# Mutational analysis of a nanobody against a bacterial DUF4258 domain-containing protein

The target is a bacterial DUF4258 domain-containing protein.

Target sequence: MRRPPKTPNLLSKVGHCLDQGRYLDTRHASLRQRQRWISRIEVLYVLRNGFHEQRKDKFDMAFKSWNYAVRGKTIDKRDLRIIVSFDENNMLIITAIELS

Starting nanobody, numbered sequentially rather than by an antibody scheme: QVQLQESGGGLVQAGGSLRLSCAASGRTISDYEMGWYRQAPGKEREFVATIYWNSYARYADSVKGRFTISRDNAKNTVYLQMNSLKPEDTAVYYCAAVRTGGTDKHLSDPNGVDYWGQGTQVTVSS

Computed backbone of the complex, before any changes:
């Protein structure tokens, strides 16, 4: 079976999901072994103000759907990559990564 | 180290039900994405279901609507309720765990799985 096409306007879809509260933060960041953890406020800021890092999108064979990368800087200049996916009703925040 | 032990497998007639359990020891599962894979003879290991630390669940299309994954962090245990079983569900079922915080690892990628159980056989007869 062919892969479904990527959403053509990711950032618009992300913004819509945020505005309607149709998102779930599925990650759990334990920072005991790391310098800083990435807060929900920081993730949401990057999702609203970042860009679609298309080359980091990955097809998920288990769900037969795309995972999308949104990248940007927080107010205090942390460079983050946020991985999101979509089910029928919600945007899922899958991973948040700080880039050095 | 986390150790995972599955139980609850067996022989069941098509249309029947089974409930699998995955008991974890060594560490609490509260920080983990937990889930199930299965492997039929001669086939690659196939994703079945995942449950995130906040108990949100996702399923492979082939089991959606028939299987339900759940977790009980107080008992350090994950469950897979399997209803309306079909012969094509016959496989060894494996519990899996991934710690996803601060990484891009996910249970849906088997190469990213940190811990696997030993497996429990489920056989569905027609």
């Amino acid at each position: 079976m062919r892969r479904p096409p990527k959403t053509p306007n990711l950032l618009s879809k992300v913004g819509h999901c945020l505005d309607q509260g149709r998102y779930l933060d599925t990650r759990h960041a334990s920072l005991r072994q790391r310098q800083r953890w990435i807060s929900r406020i920081e993730v949401l800021y990057v999702l609203r103000n970042g860009f679609h890092e298309q080359r980091k999108d990955k097809f998920d064979m288990a769900f037969k759907s795309w995972n999308y990368a949104v990248r940007g800087k927080t107010i205090d200049k942390r460079d983050l990559r946020i991985i999101v996916s979509f089910d029928e009703n919600n945007m899922l925040i899958i991973t948040a990564i700080e880039l050095s | 180290q986390v150790q995972l032990q599955e139980s609850g497998g067996g022989l069941v007639q098509a249309g029947g039900s089974l409930r699998l359990s995955c008991a974890a020891s060594g560490r609490t599962i509260s920080d983990y994405e937990m889930g199930w894979y299965r492997q039929a003879p001669g086939k690659e290991r196939e994703f079945v279901a995942t449950i995130y630390w906040n108990s949100y669940a996702r399923y492979a299309d082939s089991v959606k609507g028939r299987f339900t994954i759940s977790r009980d962090n107080a008992k350090n245990t994950v469950y897979l309720q399997m209803n309306s079983l079909k012969p094509e569900d016959t496989a060894v079922y494996y519990c899996a765990a991934v710690r996803t915080g601060g990484t891009d690892k996910h249970l849906s990628d088997p190469n990213g799985v940190d811990y696997w159980g030993q497996g429990t056989q489920v056989t569905v007869s027609s």

All structures and binding effects described here are computed predictions, not measurements.

## The CDR2 and CDR3 loops

Trial 1 combines Trp53Tyr in the nanobody's CDR2 with Gly101Asp in its CDR3. Trp53 hydrogen-bonds to the backbone of target Thr26 and Arg27 and rests against Arg27 and His28, while Gly101 grazes target His28 and Arg34. The pair can be thought of as a predicted upgrade to binding, and it becomes the template, the best design so far, on which further mutations are made. Tyr53 keeps only the packing against target Arg27, and Asp101 meets target Leu31. This new contact may outweigh the losses, but neither mutation can be credited alone.

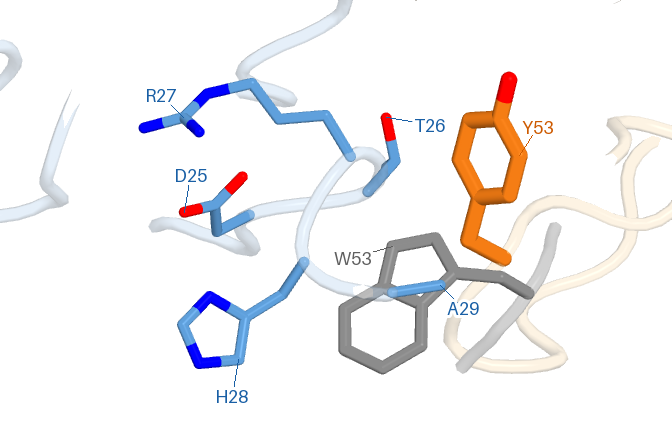
Trp53Tyr beside target Thr26, Arg27 and His28, with the old side chain in gray, the new one in orange and target residues in blue. Each close-up shows one of several predicted models, with close polar atoms joined by dashes; the description keeps to bonds found in a majority of the models.

Trial 2 makes Gly102Ala at a CDR3 position that lightly brushes target Thr95, Ala96 and Ile97. The predicted effect on binding is detrimental, so glycine stays. Ala102 has no lasting contact, and binder Asp109 loses its salt bridge to target Lys58, although binder Asp31 and His106 gain hydrogen bonds to target His28 and Thr95, respectively. The loop may need the flexibility or small size of glycine.

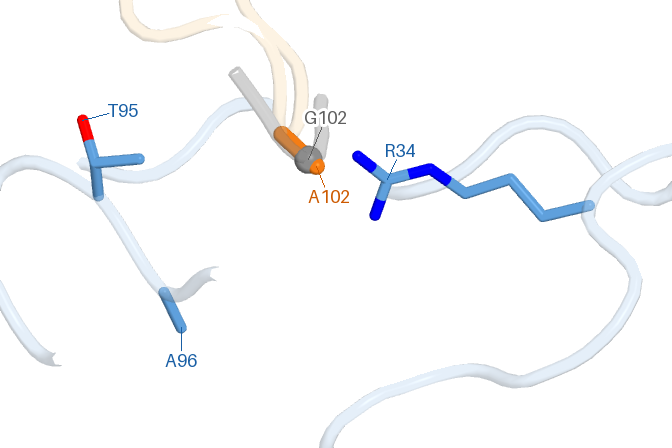
Gly102Ala with target Arg34, Thr95 and Ala96.

Trial 3, Tyr56Asn, replaces a CDR2 ring that lies against target Leu24 and Leu92 and hydrogen-bonds to Asp87. The computed verdict is that the change strongly destabilizes binding, and it is dropped. Asn56 retains just a faint contact with target Leu24. Tyrosine probably suits this site because it covers two leucines while reaching a carboxylate with its hydroxyl, which a short amide cannot do.

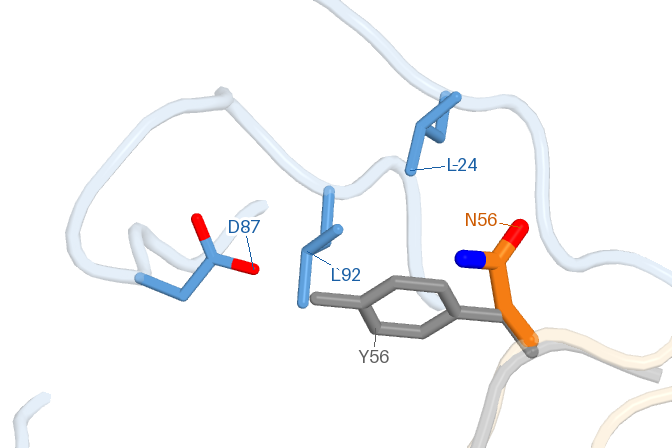
Tyr56Asn with target Leu24, Asp87 and Leu92.

Trial 4 introduces Thr103Ile where the CDR3 backbone hydrogen-bonds to target Thr95. With this mutation, the nanobody is predicted to become a weaker binder, and the template stands. Ile103 only skims Thr95, and the bridge from binder Asp109 to target Lys58 disappears, though the backbone of binder Asp31 gains a bond to target His28. Since the bond lost at position 103 belongs to the backbone, threonine may act indirectly by shaping the loop.

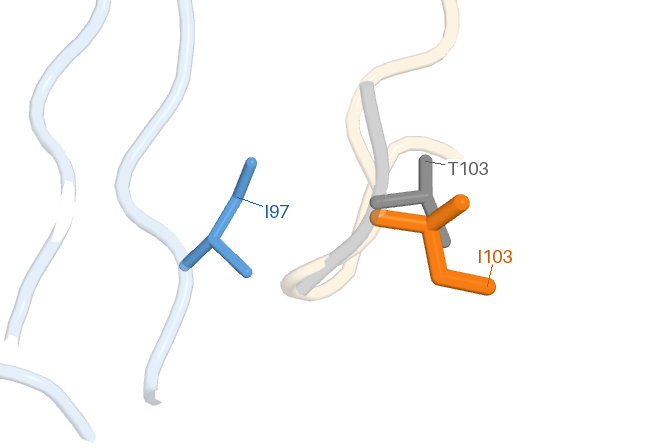
Thr103Ile near target Ile97.

Trial 5, Tyr52Asn, removes a CDR2 ring that sits against target Thr26. The variant behaves in the model as a severely compromised binder and is set aside. Asn52 hydrogen-bonds to the Thr26 backbone, but its neighbours rearrange. Binder Asn54 switches its bond from the backbone of target Asp25 to that of Arg27, binder Tyr56 moves from target Leu24 to Thr26, and binder Tyr53 stops packing against target Arg27. Tyr52 thus appears to keep the loop in register.

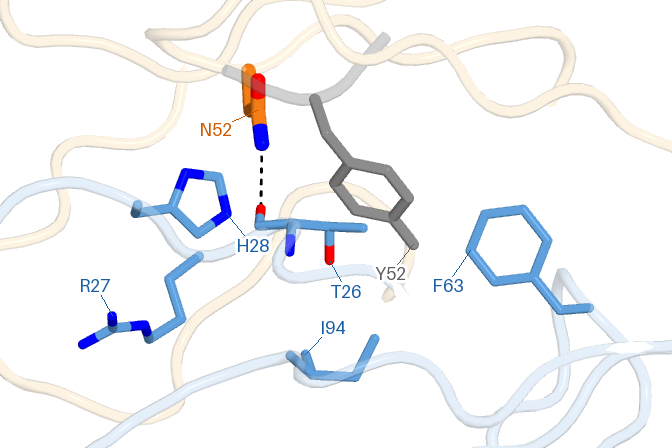
Tyr52Asn with target Thr26, Arg27, Phe63 and Ile94.

Trial 6, Tyr53Phe, takes the hydroxyl from the ring lying against target Arg27. This is probably a neutral change for predicted binding, and the template keeps tyrosine. Phe53 contacts both Arg27 and His28 of the target, suggesting that the ring matters more here than the hydroxyl.

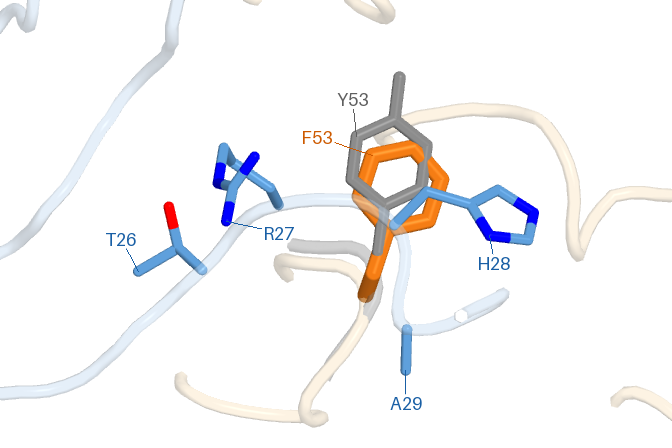
Tyr53Phe with target Thr26, Arg27, His28 and Ala29.

Trial 7 pairs Asp101Leu with Ser108Asp in CDR3. Asp101 touches target Leu31, while Ser108 hydrogen-bonds to target Asp60 and lies against Phe63. The pair amounts to a large predicted downgrade and is discarded. The variant cannot be placed reliably on the target, so there are no contacts to explain the result. Repulsion between the new Asp108 and target Asp60 is plausible, but Leu101 may also contribute.

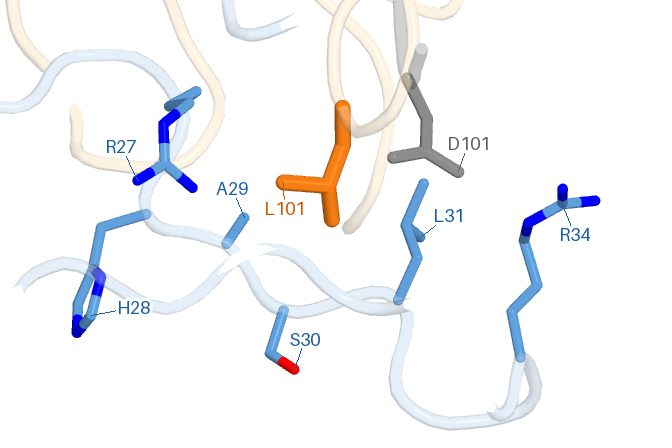
Asp101Leu, laid onto the template's pose, with target His28, Leu31 and Arg34.

Trial 8 combines Ser30Leu in CDR1 with Tyr56Leu. Ser30 has no stable partner, whereas Tyr56 engages target Leu24, Leu92 and Asp87. The modelled effect on binding is strongly detrimental, and neither mutation is kept. Leu30 grazes target His28, and Leu56 lies against target Leu24 and Thr26 without the Leu92 contact or Asp87 bond. Hydrophobicity alone seems insufficient at position 56, although the two mutations are not separated.

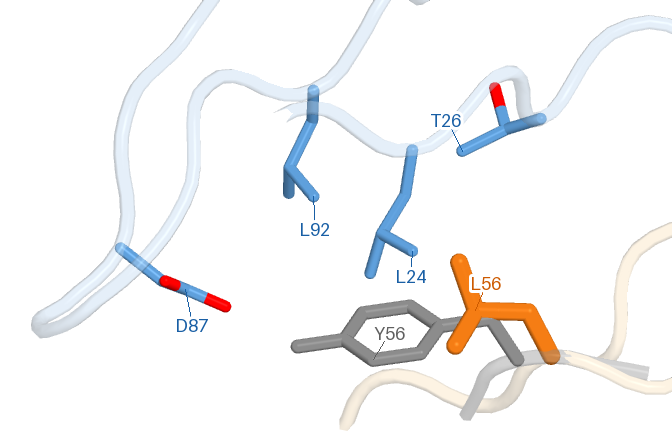
Tyr56Leu with target Leu24, Thr26, Asp87 and Leu92.

Trial 9 makes Asp101Tyr and Thr103Ser, changing the residues that respectively touch target Leu31 and bond through the backbone to target Thr95. The prediction judges the pair destabilizing for binding, so the template is unchanged. Tyr101 covers target His28 as well as Leu31, but Ser103 loses the Thr95 bond and binder Asp109 loses its bridge to target Lys58. The same losses accompany Thr103Ile, hinting that the loop needs both the branching and the hydroxyl of threonine.

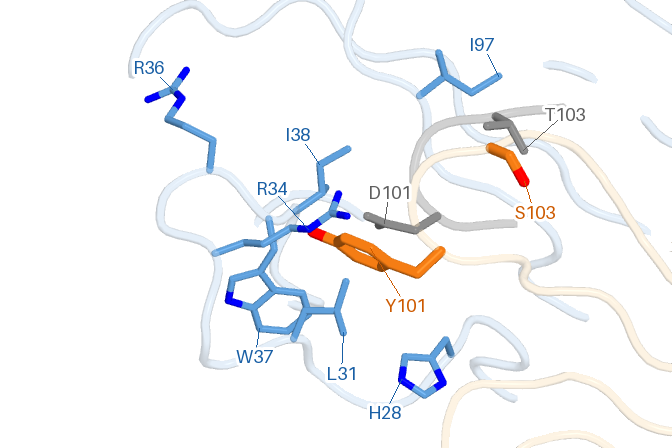
Asp101Tyr and Thr103Ser with target His28, Leu31, Arg34 and Ile97.

## The target's strands and the charged periphery

Trial 10, His106Val, alters a CDR3 residue that rests on Ile94 and Thr95 in a target strand. Once valine is introduced, the nanobody is predicted to bind more tightly, and this variant becomes the template. Val106 makes only glancing contact with target Asp60 and Ile94, so the contacts do not explain the gain. A compact nonpolar side chain may simply be easier to accommodate than an imidazole.

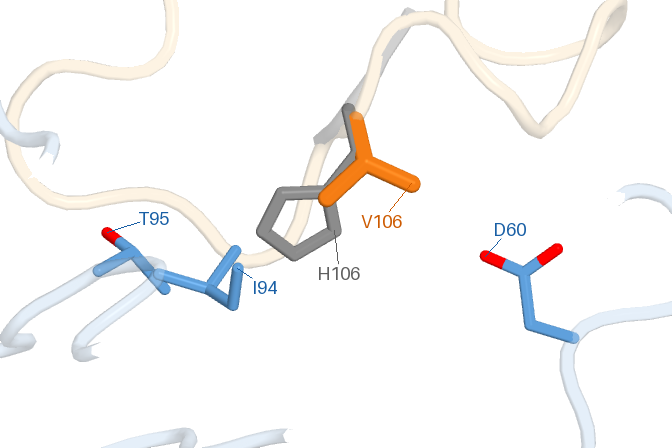
His106Val with target Asp60, Ile94 and Thr95.

Trial 11, Arg58Leu, shortens a CDR2 side chain that spans target Phe63 and Leu92. The variant is modelled as a much poorer binder and is not retained. Leu58 still meets Phe63 but no longer Leu92. Arginine is probably useful for its reach, since its long side chain can lie along both hydrophobic residues.

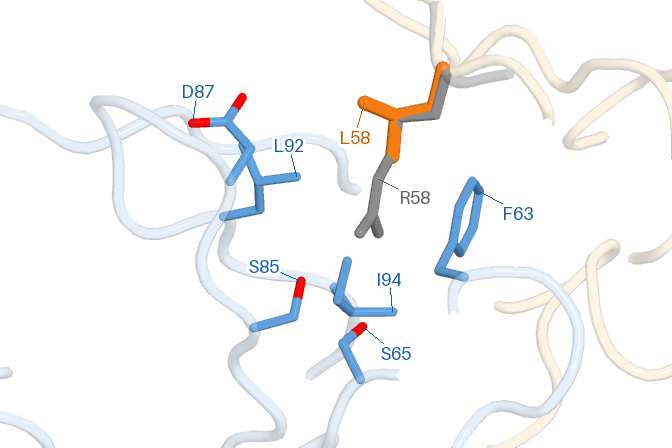
Arg58Leu with target Phe63, Asp87, Leu92 and Ile94.

Trial 12 makes Asp31Asn and Glu33Asp in CDR1. Asp31 brushes target His28, Ser30 and Leu31, and Glu33 has no persistent contact. The variant is probably a far worse binder according to the prediction, and both original residues stay. Asn31 grazes only His28, Asp33 remains unengaged, and binder Thr100 loses its backbone hydrogen bond to target Thr95. The direct contacts change too little to account for this, so one or both positions may help to support CDR3.

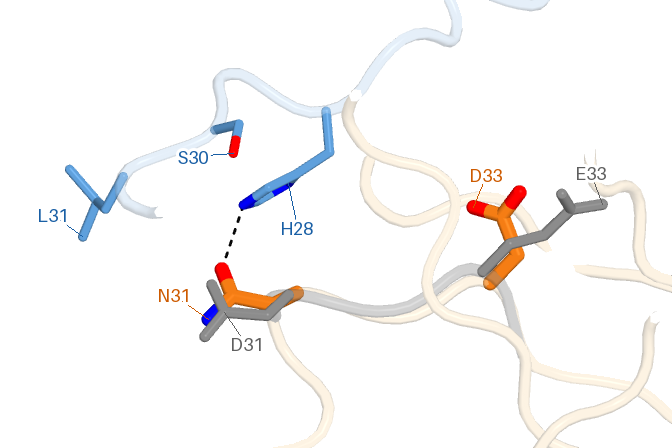
Asp31Asn and Glu33Asp with target His28, Ser30 and Leu31.

Trial 13 combines Arg99Val and Gly112Asp in CDR3. Arg99 sits close to the similarly charged target Arg34, and Gly112 has no regular partner. Together the mutations represent a predicted upgrade to binding, and both enter the template. Val99 makes no lasting contact, Asp112 forms a salt bridge with target Lys58, and binder framework residue Lys64 gains another with target Glu88. Relief of repulsion and the new charge pairs could each contribute, in unknown proportion.

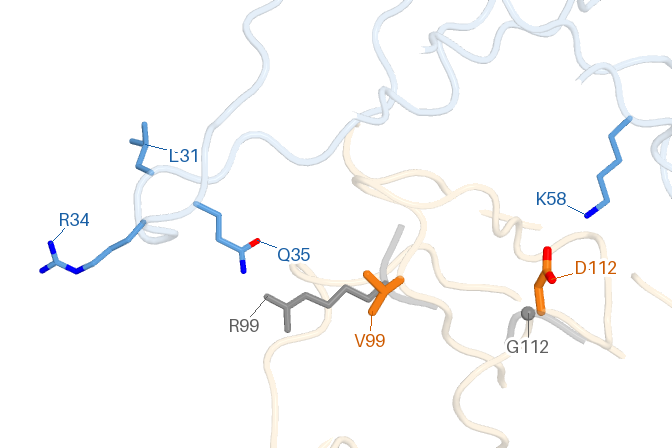
Arg99Val and Gly112Asp with target Leu31, Arg34, Gln35 and Lys58.

## The surfaces around target Thr26 and Phe63

Trial 14 introduces Asn54Tyr and Ser108Phe. Asn54 bonds to the backbone of target Asp25 and touches Thr26, while Ser108 bonds to target Asp60 and touches Phe63. The expected effect on binding is severely detrimental, and the pair is rejected. No dependable bound arrangement emerges, leaving the cause uncertain. Both mutations replace a small hydrogen-bonding residue with a bulky ring, and either could crowd the interface.

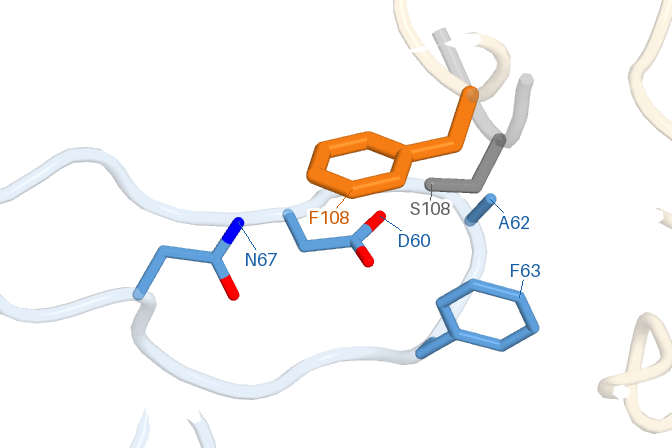
Ser108Phe with target Asp60, Ala62, Phe63 and Asn67.

Trial 15 pairs Tyr52Lys with Tyr56Phe. In this template, Tyr52 lies against target Thr26 and Ile94, and Tyr56 still engages target Leu24, Leu92 and Asp87. The computed verdict is a large destabilization of binding, so both tyrosines remain. Lys52 hydrogen-bonds to the backbone of Thr26 and Ile94, while Phe56 settles only against Thr26. Binder Tyr53 loses its backbone bond to target Thr26, and binder Asn54 loses its hold on target Asp25 and Thr26. As with Tyr52Asn, new polar bonds seem not to compensate for a disturbed loop, though the missing hydroxyl at position 56 may also matter.

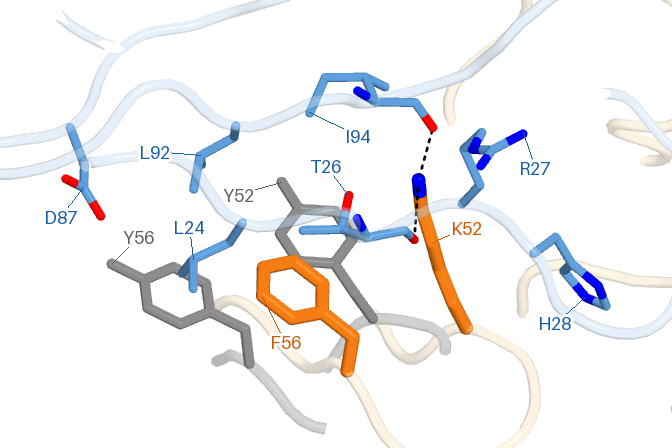
Tyr52Lys and Tyr56Phe with target Leu24, Thr26, Asp87, Leu92 and Ile94.

Trial 16 combines Tyr53Phe with Tyr56Ser. Tyr53 shares a backbone hydrogen bond with target Thr26 and rests on Arg27 and His28, while Tyr56 contacts target Leu24, Leu92 and Asp87. With these mutations, the nanobody becomes a weaker binder in the prediction, and the template holds. Phe53 preserves the contacts of tyrosine, but Ser56 merely skims target Thr26, and binder Lys64 loses its bridge to target Glu88. Because Tyr53Phe alone is about neutral on an earlier template, Tyr56Ser is the likelier cause.

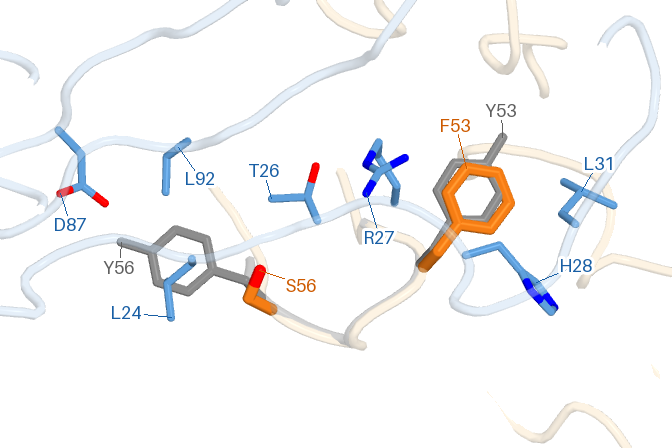
Tyr53Phe and Tyr56Ser with target Leu24, Thr26, Arg27, His28, Asp87 and Leu92.

Trial 17 makes Tyr52Trp and Asp101Phe. Tyr52 sits against target Thr26 and Ile94, and Asp101 now only brushes target Gln33 and Thr95. The variant behaves as a heavily compromised binder in the model and is not carried forward. Trp52 keeps both partners, and Phe101 meets target His28, Arg32 and Gln35. However, target Thr26 loses its backbone bond to binder Tyr53 and its packing with binder Asn54, and the bridge from binder Lys64 to target Glu88 breaks. Either larger ring may gain its place by displacing neighbouring contacts.

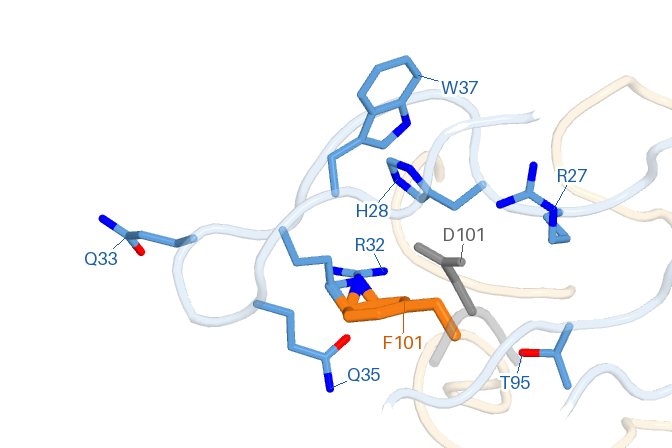
Asp101Phe with target His28, Arg32, Gln33, Gln35 and Thr95.

Trial 18 pairs Arg58Phe with Thr103Leu. Arg58 lies across target Phe63 and Leu92, and the Thr103 backbone bonds to target Thr95. The prediction marks this as probably a far worse binder, and the template is retained. Its position on the target is too uncertain for contacts to be assigned. Both sites also respond poorly to single mutations, Arg58Leu and Thr103Ile, so either change or both could be responsible.

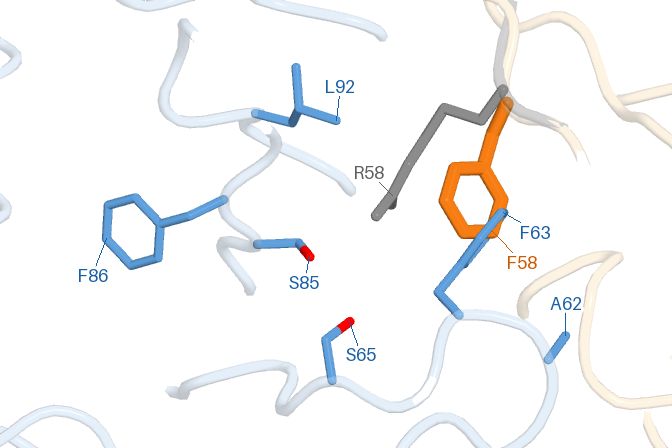
Arg58Phe, laid onto the template's pose, with target Phe63, Ser85 and Leu92.

## The interface as a whole

The best design is the template produced by trial 13, carrying Trp53Tyr, Arg99Val, Gly101Asp, His106Val and Gly112Asp. It is predicted to bind far better than the starting nanobody, and its interface is modelled with confidence.

Final sequence: QVQLQESGGGLVQAGGSLRLSCAASGRTISDYEMGWYRQAPGKEREFVATIYYNSYARYADSVKGRFTISRDNAKNTVYLQMNSLKPEDTAVYYCAAVVTDGTDKVLSDPNDVDYWGQGTQVTVSS

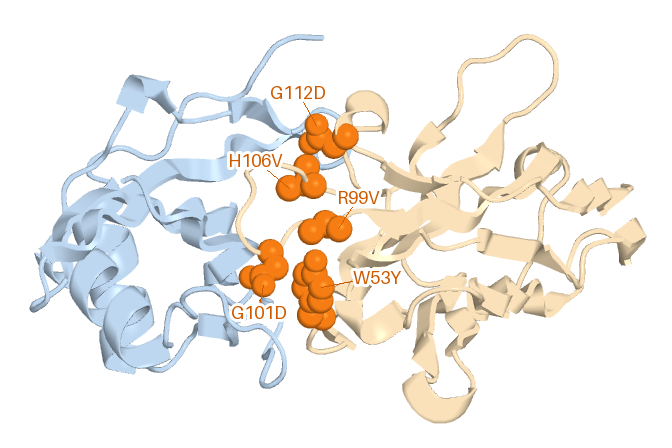
The final complex, with the target in pale blue, the binder in pale orange and side chains that differ from the start as orange spheres.

The predictions favor a CDR2 held in register along target residues 24 to 28. This means Tyr52 against target Thr26 and Ile94, tyrosine or phenylalanine at position 53 over target Arg27 and His28, and a compact Asn54 bonding to the target's Asp25 backbone. Binder Tyr56 supplies a ring for target Leu24 and Leu92 and a hydroxyl for Asp87. The long binder Arg58 spans target Phe63 and Leu92, while framework Phe47 covers target Ala62 and Phe63.

In CDR3, they favor glycine at 102, threonine at 103 and valine at 106, with the backbones of binder Thr100 and Thr103 bonding to target Thr95, and a small, polar Ser108 facing target Asp60. Complementary charge also appears useful: binder Asp109 and Asp112 pair with target Lys58, and binder Lys64 with target Glu88.

The predictions argue against replacing binder Tyr52, Tyr56, Arg58, Gly102 or Thr103. On the less certain evidence of paired mutations, they also discourage positive charge near target Arg34 and, in the binder, bulk at 54, acidic or bulky residues at 108, large hydrophobic residues at 101, and changing Asp31 and Glu33 together. A new local contact is seldom favored when it costs existing backbone hydrogen bonds or salt bridges.